Client: The target's only tryptophan sits in the binding site, near an exposed strand. The protein is sn-1-specific diacylglycerol lipase ABHD11 from unclassified Rotaria, possibly just one domain of it.

Target sequence: MNKFLKCCSGLISFNGKNRTILFSFQRFQHISSTSAVTLVEDVYNPRKGMADPERCLIISHGLFGTRTNWRSLAKAFSERAKIKVVTVDMRNHGNSPYTTSMTYFDMASDLIRTIEKHSMPKTILMGHSMGGKASMLVALEKM

Starting minibinder, 73 residues: MLRIYLFRKKGGSRFFLAELNDDDSPAFEDEIVEEVAEVLEEEEEDDDDDDEIEVEEFDEENVEELEEVLEED

Computed backbone of the complex, before any changes:
Amino acid sequence: MNKFLKCCSGLISFNGKNRTILFSFQRFQHISSTSAVTLVEDVYNPRKGMADPERCLIISHGLFGTRTNWRSLAKAFSERAKIKVVTVDMRNHGNSPYTTSMTYFDMASDLIRTIEKHSMPKTILMGHSMGGKASMLVALEKM
Amino acid sequence: MLRIYLFRKKGGSRFFLAELNDDDSPAFEDEIVEEVAEVLEEEEEDDDDDDEIEVEEFDEENVEELEEVLEED
């Protein structure tokens, strides 16, 4: 109920974290999927048995990468954990749309659209470097 | 419930893992975290295993530390 208000007020501190608190507050106010781009993706499911119908893992590459960086890992993890795994090309990479803006908030909004597209009750985000930061912004927004 | 994991080697790449769900139950068990670490070790063949993958966990009580990590680059 008061998560965002409690988070903002509870994070105000003078222990050298002022910029972090302001950044977090702005982050919560800016992230939505309405102006996002639709990311190109690959989807992996276990070859034997059924994937867990409630869980999805979304993997984001780092700077200069593409979804193909994760092909072997995504396939292996899907088979071992029995979950759906999705790998994406972040904006301005691979086959996803190229735009003039690529802030972490932009990329987070793209990931939110991907999460909404798959509509799984339990979503796990994984990301390397750049993609990891975008994924963490999504996680913090959902807090 | 918020749970975020940071996986790293010293001086190496950083990988982040976070769960999102519609209720208070965890999206995954600790076994998933261990499998992620194991798979990441299999994909990094350029070292002789001087250092293992270190895992750091963040929740509502220490999320400020994560925000500082996100600002480093």

Consultant: All structures and outcomes here are a model's predictions, plausible but unverified by measurement. The binder pairs a strand with target residues T123 to G127, and sets helices against the target's F77 and M136.

Client: The first candidate has L20->Q, E64->R, L70->Y and E72->L. Binder L20 rests on target T123, L125, A139 and K142, and binder L70 on target K133 and M136; the glutamates have no steady partners. Good or bad for binding?

Consultant: Bad, as predicted, and the model cannot place the binder reliably. Polar glutamine may suit that largely greasy pocket poorly, but any of the replacements could be responsible.

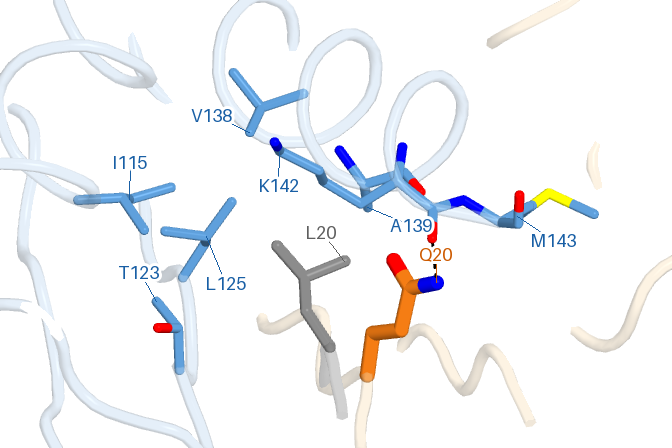
L20->Q near target T123, L125, A139 and K142, with the old side chain gray, the new one orange and target residues blue. Dashes in these pictures mark polar contacts in a single prediction; the text goes by what most predictions agree on, which may be fewer bonds.

Client: Next come V39->L and E43->F. The valine touches target L73 and F77; the glutamate grazes target S72 and L73. How does binding compare with the start?

Consultant: It is predicted to be better, so this becomes the current lead. The leucine also reaches target R80, and the phenylalanine lies against target N69 and L73. Larger nonpolar groups probably cover this helix more fully.

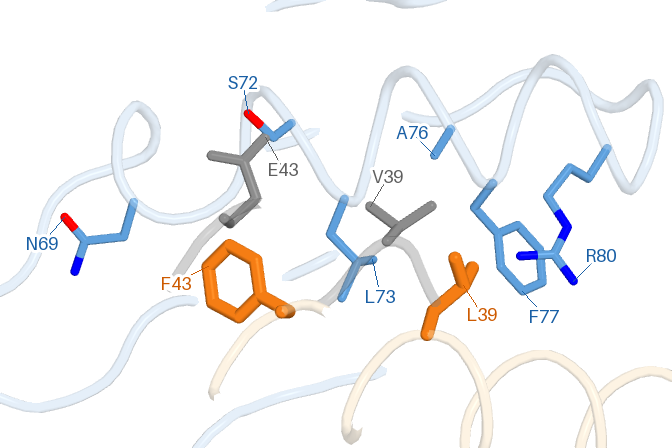
V39->L and E43->F beside target N69, L73, F77 and R80.

Client: Take I4->A, E19->N, E35->L and L70->I. In order, the old residues contact the target at M136; R55 and I124; F77 and R80; and K133 and M136. Both glutamates form salt bridges. Is binding lost?

Consultant: No, the predicted gain is large, and all four carry forward. The binder shifts: its L35 adds target A81, its D24 bridges to target R55 in place of residue 19, its A4 only skims target M136, and its I70 keeps the old partners. Leucine plausibly suits target F77 better than a charge does, though no replacement is isolated.

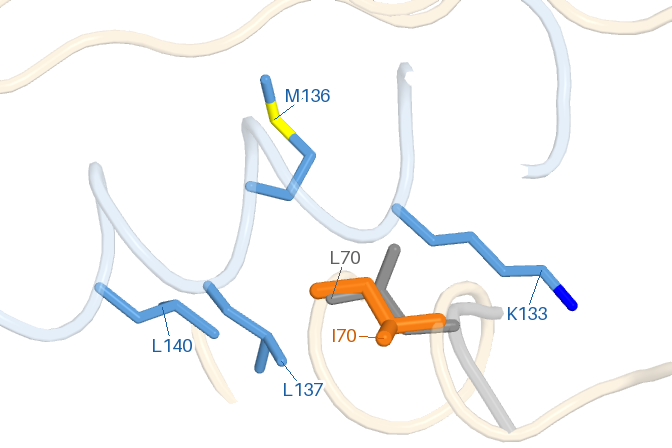
L70->I beside target K133, M136 and L140.

Client: What about F28->E and D73->Q? The ring lies against target R55, and the aspartate brushes target K133. Good or bad?

Consultant: Bad, by prediction. Binder E28 finds no steady partner despite the nearby arginine, and binder Q73 only grazes target S129 and K133. Losing the ring or the aspartate's charge may explain it.

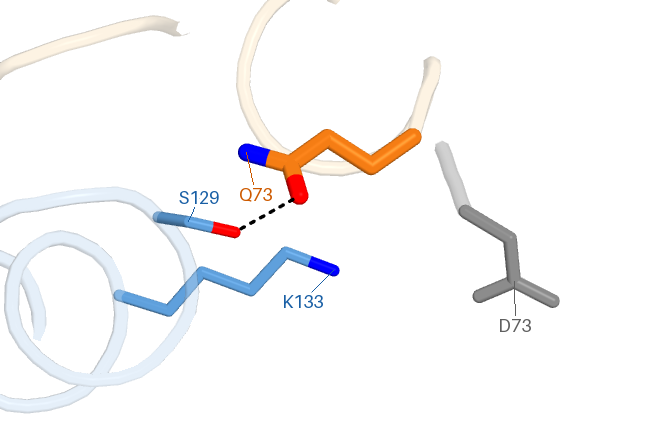
D73->Q near target S129 and K133.

Client: Now L2->I and F28->Y. The leucine touches target A139 and M143, the ring target R55. How does this compare with the current lead?

Consultant: Modelled binding improves, and both are kept. Binder I2 meets target K142 and M143, while binder D73 gains a salt bridge to target K133. The tyrosine stays against target R55 and adds a hydrogen bond, a plausible contributor.

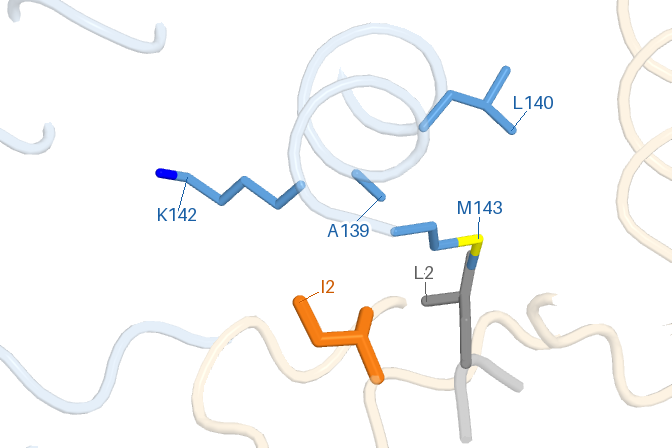
L2->I beside target A139, K142 and M143.

Client: With N19->Y and D59->Y, the asparagine starts against target I124 and the aspartate just reaches target M143. Is binding lost?

Consultant: Yes, predicted binding falls sharply. Binder Y19 still touches target I124, binder Y59 has no steady contact, and the pose moves. The added bulk may disturb the fit.

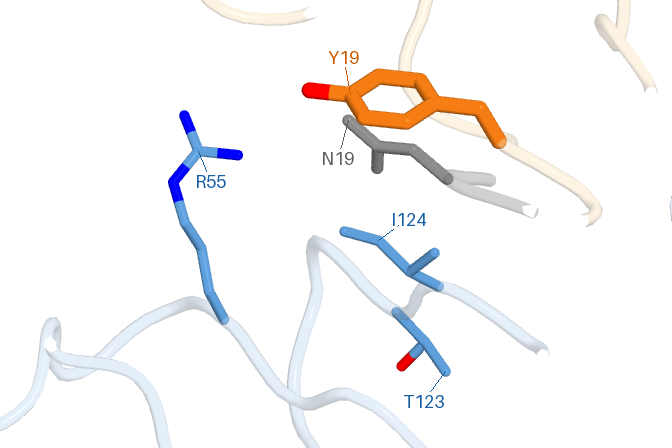
N19->Y near target R55, T123 and I124.

Client: And S13->N with N19->D? The serine hydrogen-bonds to target H128; the asparagine contacts target I124. Good or bad?

Consultant: Neither, in the model, so the current lead stays. Both contacts survive, suggesting that these small polar side chains can stand in for one another.

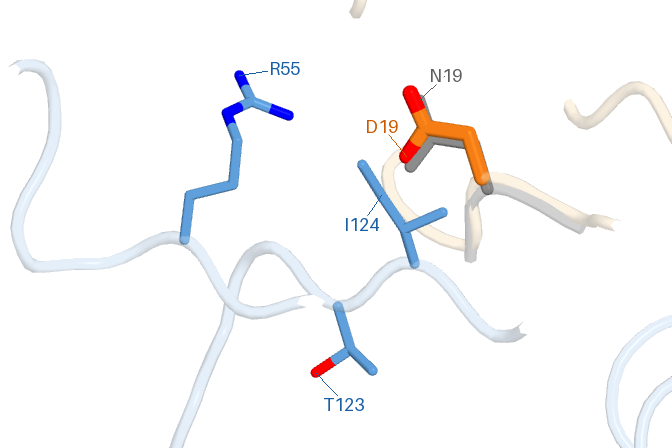
N19->D near target R55, T123 and I124.

Client: Consider F16->V, E38->L, E67->Y and E71->Q. The phenylalanine covers target G132 and M136, its backbone bonded to target G127. Binder E38 bridges to target R80, binder E67 touches target L140, and binder E71 has no steady partner. How does it compare?

Consultant: Predicted binding is far worse. The valine keeps its partners, the leucine meets target F77 and R80 without a salt bridge, and the tyrosine adds target F25. The pose shifts, and binder D24 and Y28 lose their bonds to target R55. Those polar losses or the smaller residue 16 could be the cause.

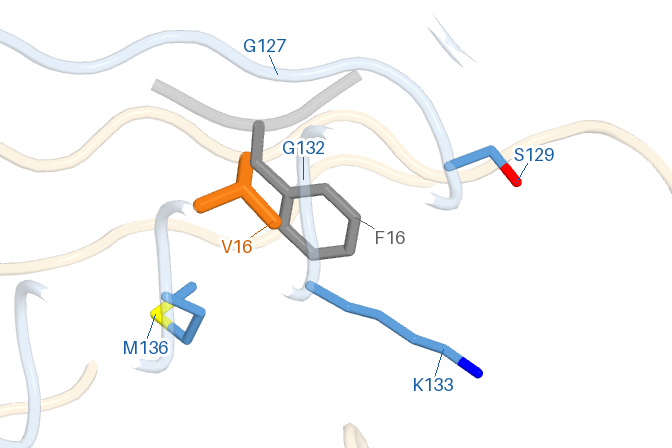
F16->V beside target G127, G132 and M136.

Client: Then V36->A and F58->I. The valine sits on target F77 and M126; the phenylalanine skims target M143. Is binding lost?

Consultant: Yes, it is expected to decline. The alanine hardly reaches either partner, the isoleucine loses touch, and the binder shifts. Alanine probably leaves this hydrophobic spot underfilled.

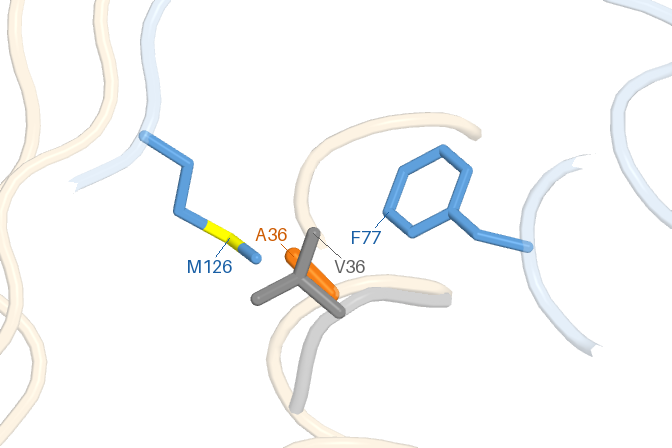
V36->A near target F77 and M126.

Client: Another candidate combines S13->G, E56->R, D59->T and E60->D. The serine bonds to target H128, binder E56 has no steady contact, and binder D59 and E60 touch target M143, the former lightly. Good or bad?

Consultant: Neither, as computed, and none is kept. The hydrogen bond disappears, and binder T59 and D60 only graze target M143. These peripheral contacts seem to contribute little.

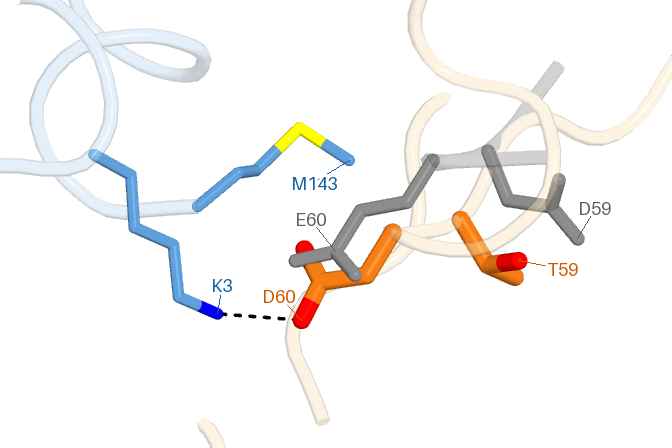
E60->D and D59->T near target K3 and M143.

Client: How does L35->I with E60->M compare? The leucine lies on target F77, R80 and A81, the glutamate on target M143.

Consultant: It is predicted to bind worse. The isoleucine keeps those partners and the methionine adds target L140, but the pose shifts and binder L40 leaves target W70. The contacts give no clear explanation, though isoleucine is less comfortable in helices than leucine.

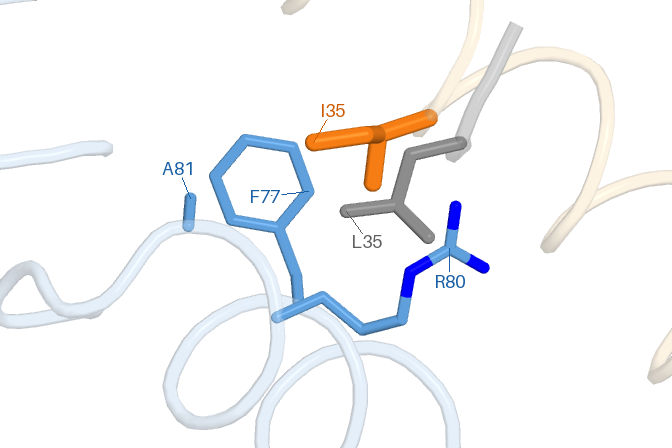
L35->I beside target F77, R80 and A81.

Client: Next are A4->P and L66->T. The alanine grazes target M136 and M143; the leucine nestles against target M136 and L140. Is binding lost?

Consultant: Yes, heavily, in the prediction. Neither new residue holds a contact, and the binder moves. Proline may disrupt the binder's first strand, while threonine offers less nonpolar surface.

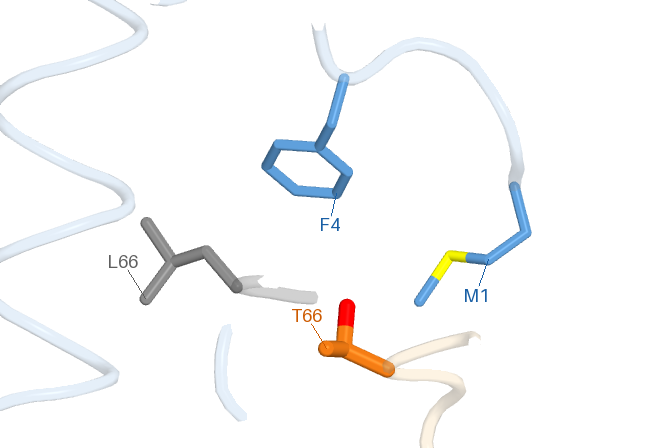
L66->T, with the old binder laid onto the new pose and target M1 and F4 drawn.

Client: What of F16->Y and L17->K? On the pairing strand, the ring covers target G132 and M136, and the leucine meets target I124. Good or bad?

Consultant: Very bad, the model predicts, and no dependable pose emerges. Burying a hydroxyl or a charge against nonpolar surface is a likely cost.

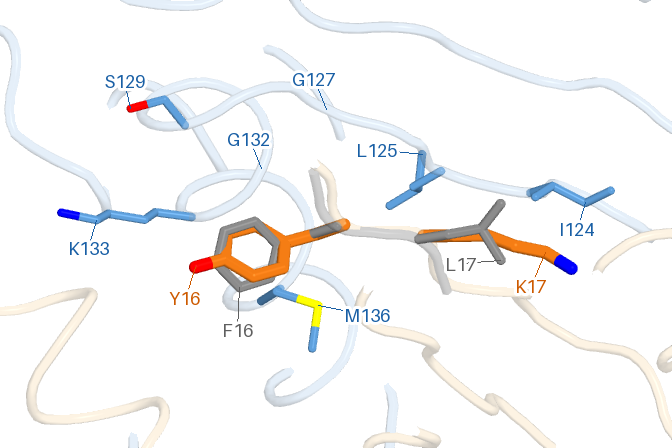
F16->Y and L17->K near target I124, G132 and M136.

Client: Take A18->I, L35->K, F43->H and E72->N. The alanine touches target M136, its backbone bonded to target L125. The leucine covers target F77, R80 and A81, the phenylalanine target S72, L73 and A76; the glutamate has no steady partner. How does it compare?

Consultant: Computed binding is much worse, with a shifted pose. The isoleucine adds target S135 and A139, and the lysine keeps the leucine's neighbours. The histidine trades packing for a hydrogen bond to the backbone of target N69. Crowding at the strand, lysine beside target R80, or the lost packing could each contribute.

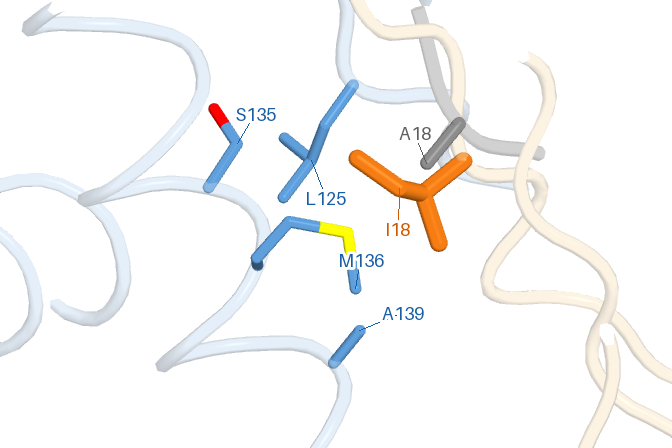
A18->I beside target L125, S135, M136 and A139.

Client: With S13->T and V36->P, the old partners are target H128 for the serine, and target F77 and M126 for the valine. Is binding lost?

Consultant: Yes, predicted binding drops steeply and the placement is uncertain. Proline is the likelier cause, since it breaks helices and binder position 13 tolerates other replacements.

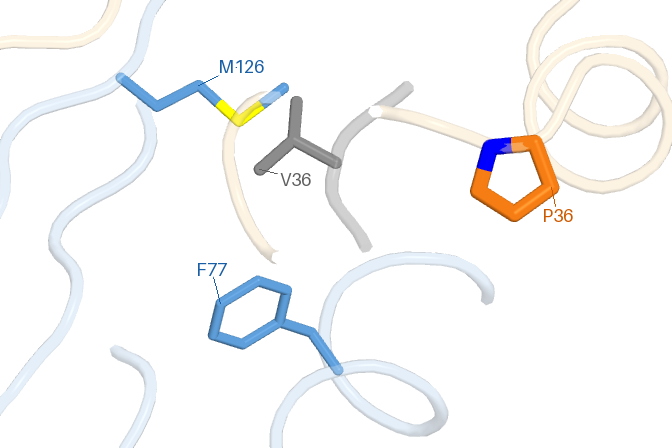
V36->P, with the variant laid onto the earlier pose near target F77 and M126.

Client: And F43->Y with L66->K? The ring rests on target S72, L73 and A76, the leucine on target M136 and L140. Good or bad?

Consultant: Bad, by prediction. The tyrosine loses target A76, the lysine makes no steady contact, and the pose shifts. As with threonine, a polar residue 66 appears to give up useful packing.

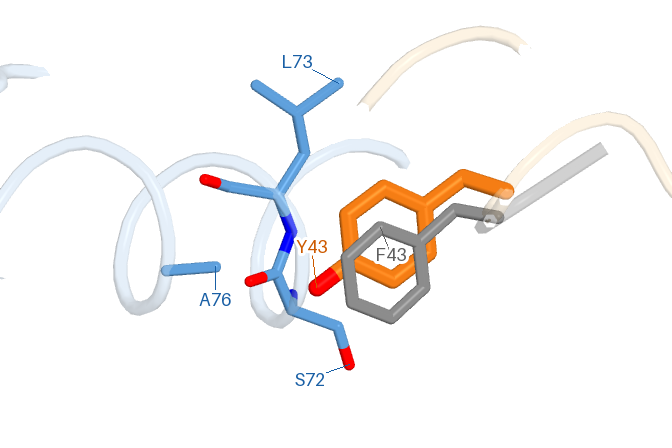
F43->Y beside target S72, L73 and A76.

Client: Which design is best overall?

Consultant: The one carrying L2->I, I4->A, E19->N, F28->Y, E35->L, V39->L, E43->F and L70->I. It is predicted to bind far better than the start, with a confidently modelled interface.

Final sequence: MIRAYLFRKKGGSRFFLANLNDDDSPAYEDEIVELVAELLEEFEEDDDDDDEIEVEEFDEENVEELEEVIEED

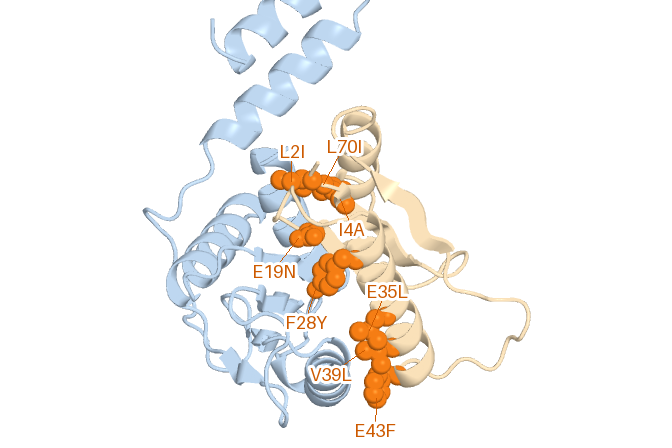
The final complex, with the target pale blue, the binder pale orange and side chains that differ from the start as orange spheres.

Client: So what does this target want?

Consultant: The predictions favor a binder strand paired along target T123 to G127, with nonpolar F16, L17, a small A18 and L20, plus a small polar residue at 19. Binder L35, V36, L39, L40 and F43 supply hydrophobic cover around target W70, L73, F77 and M126, while binder L66 and I70 cover target M136.

At the rim, they favor binder Y28 and D24 against target R55, and binder acids at 38 and 73 facing target R80 and K133. Binder positions 13 and 56 look tolerant. Although the replacements come in groups, the predictions argue against proline in strands or helices, polar groups on the hydrophobic patches, extra bulk at binder 18 or 19, and shrinking binder 16 or 36.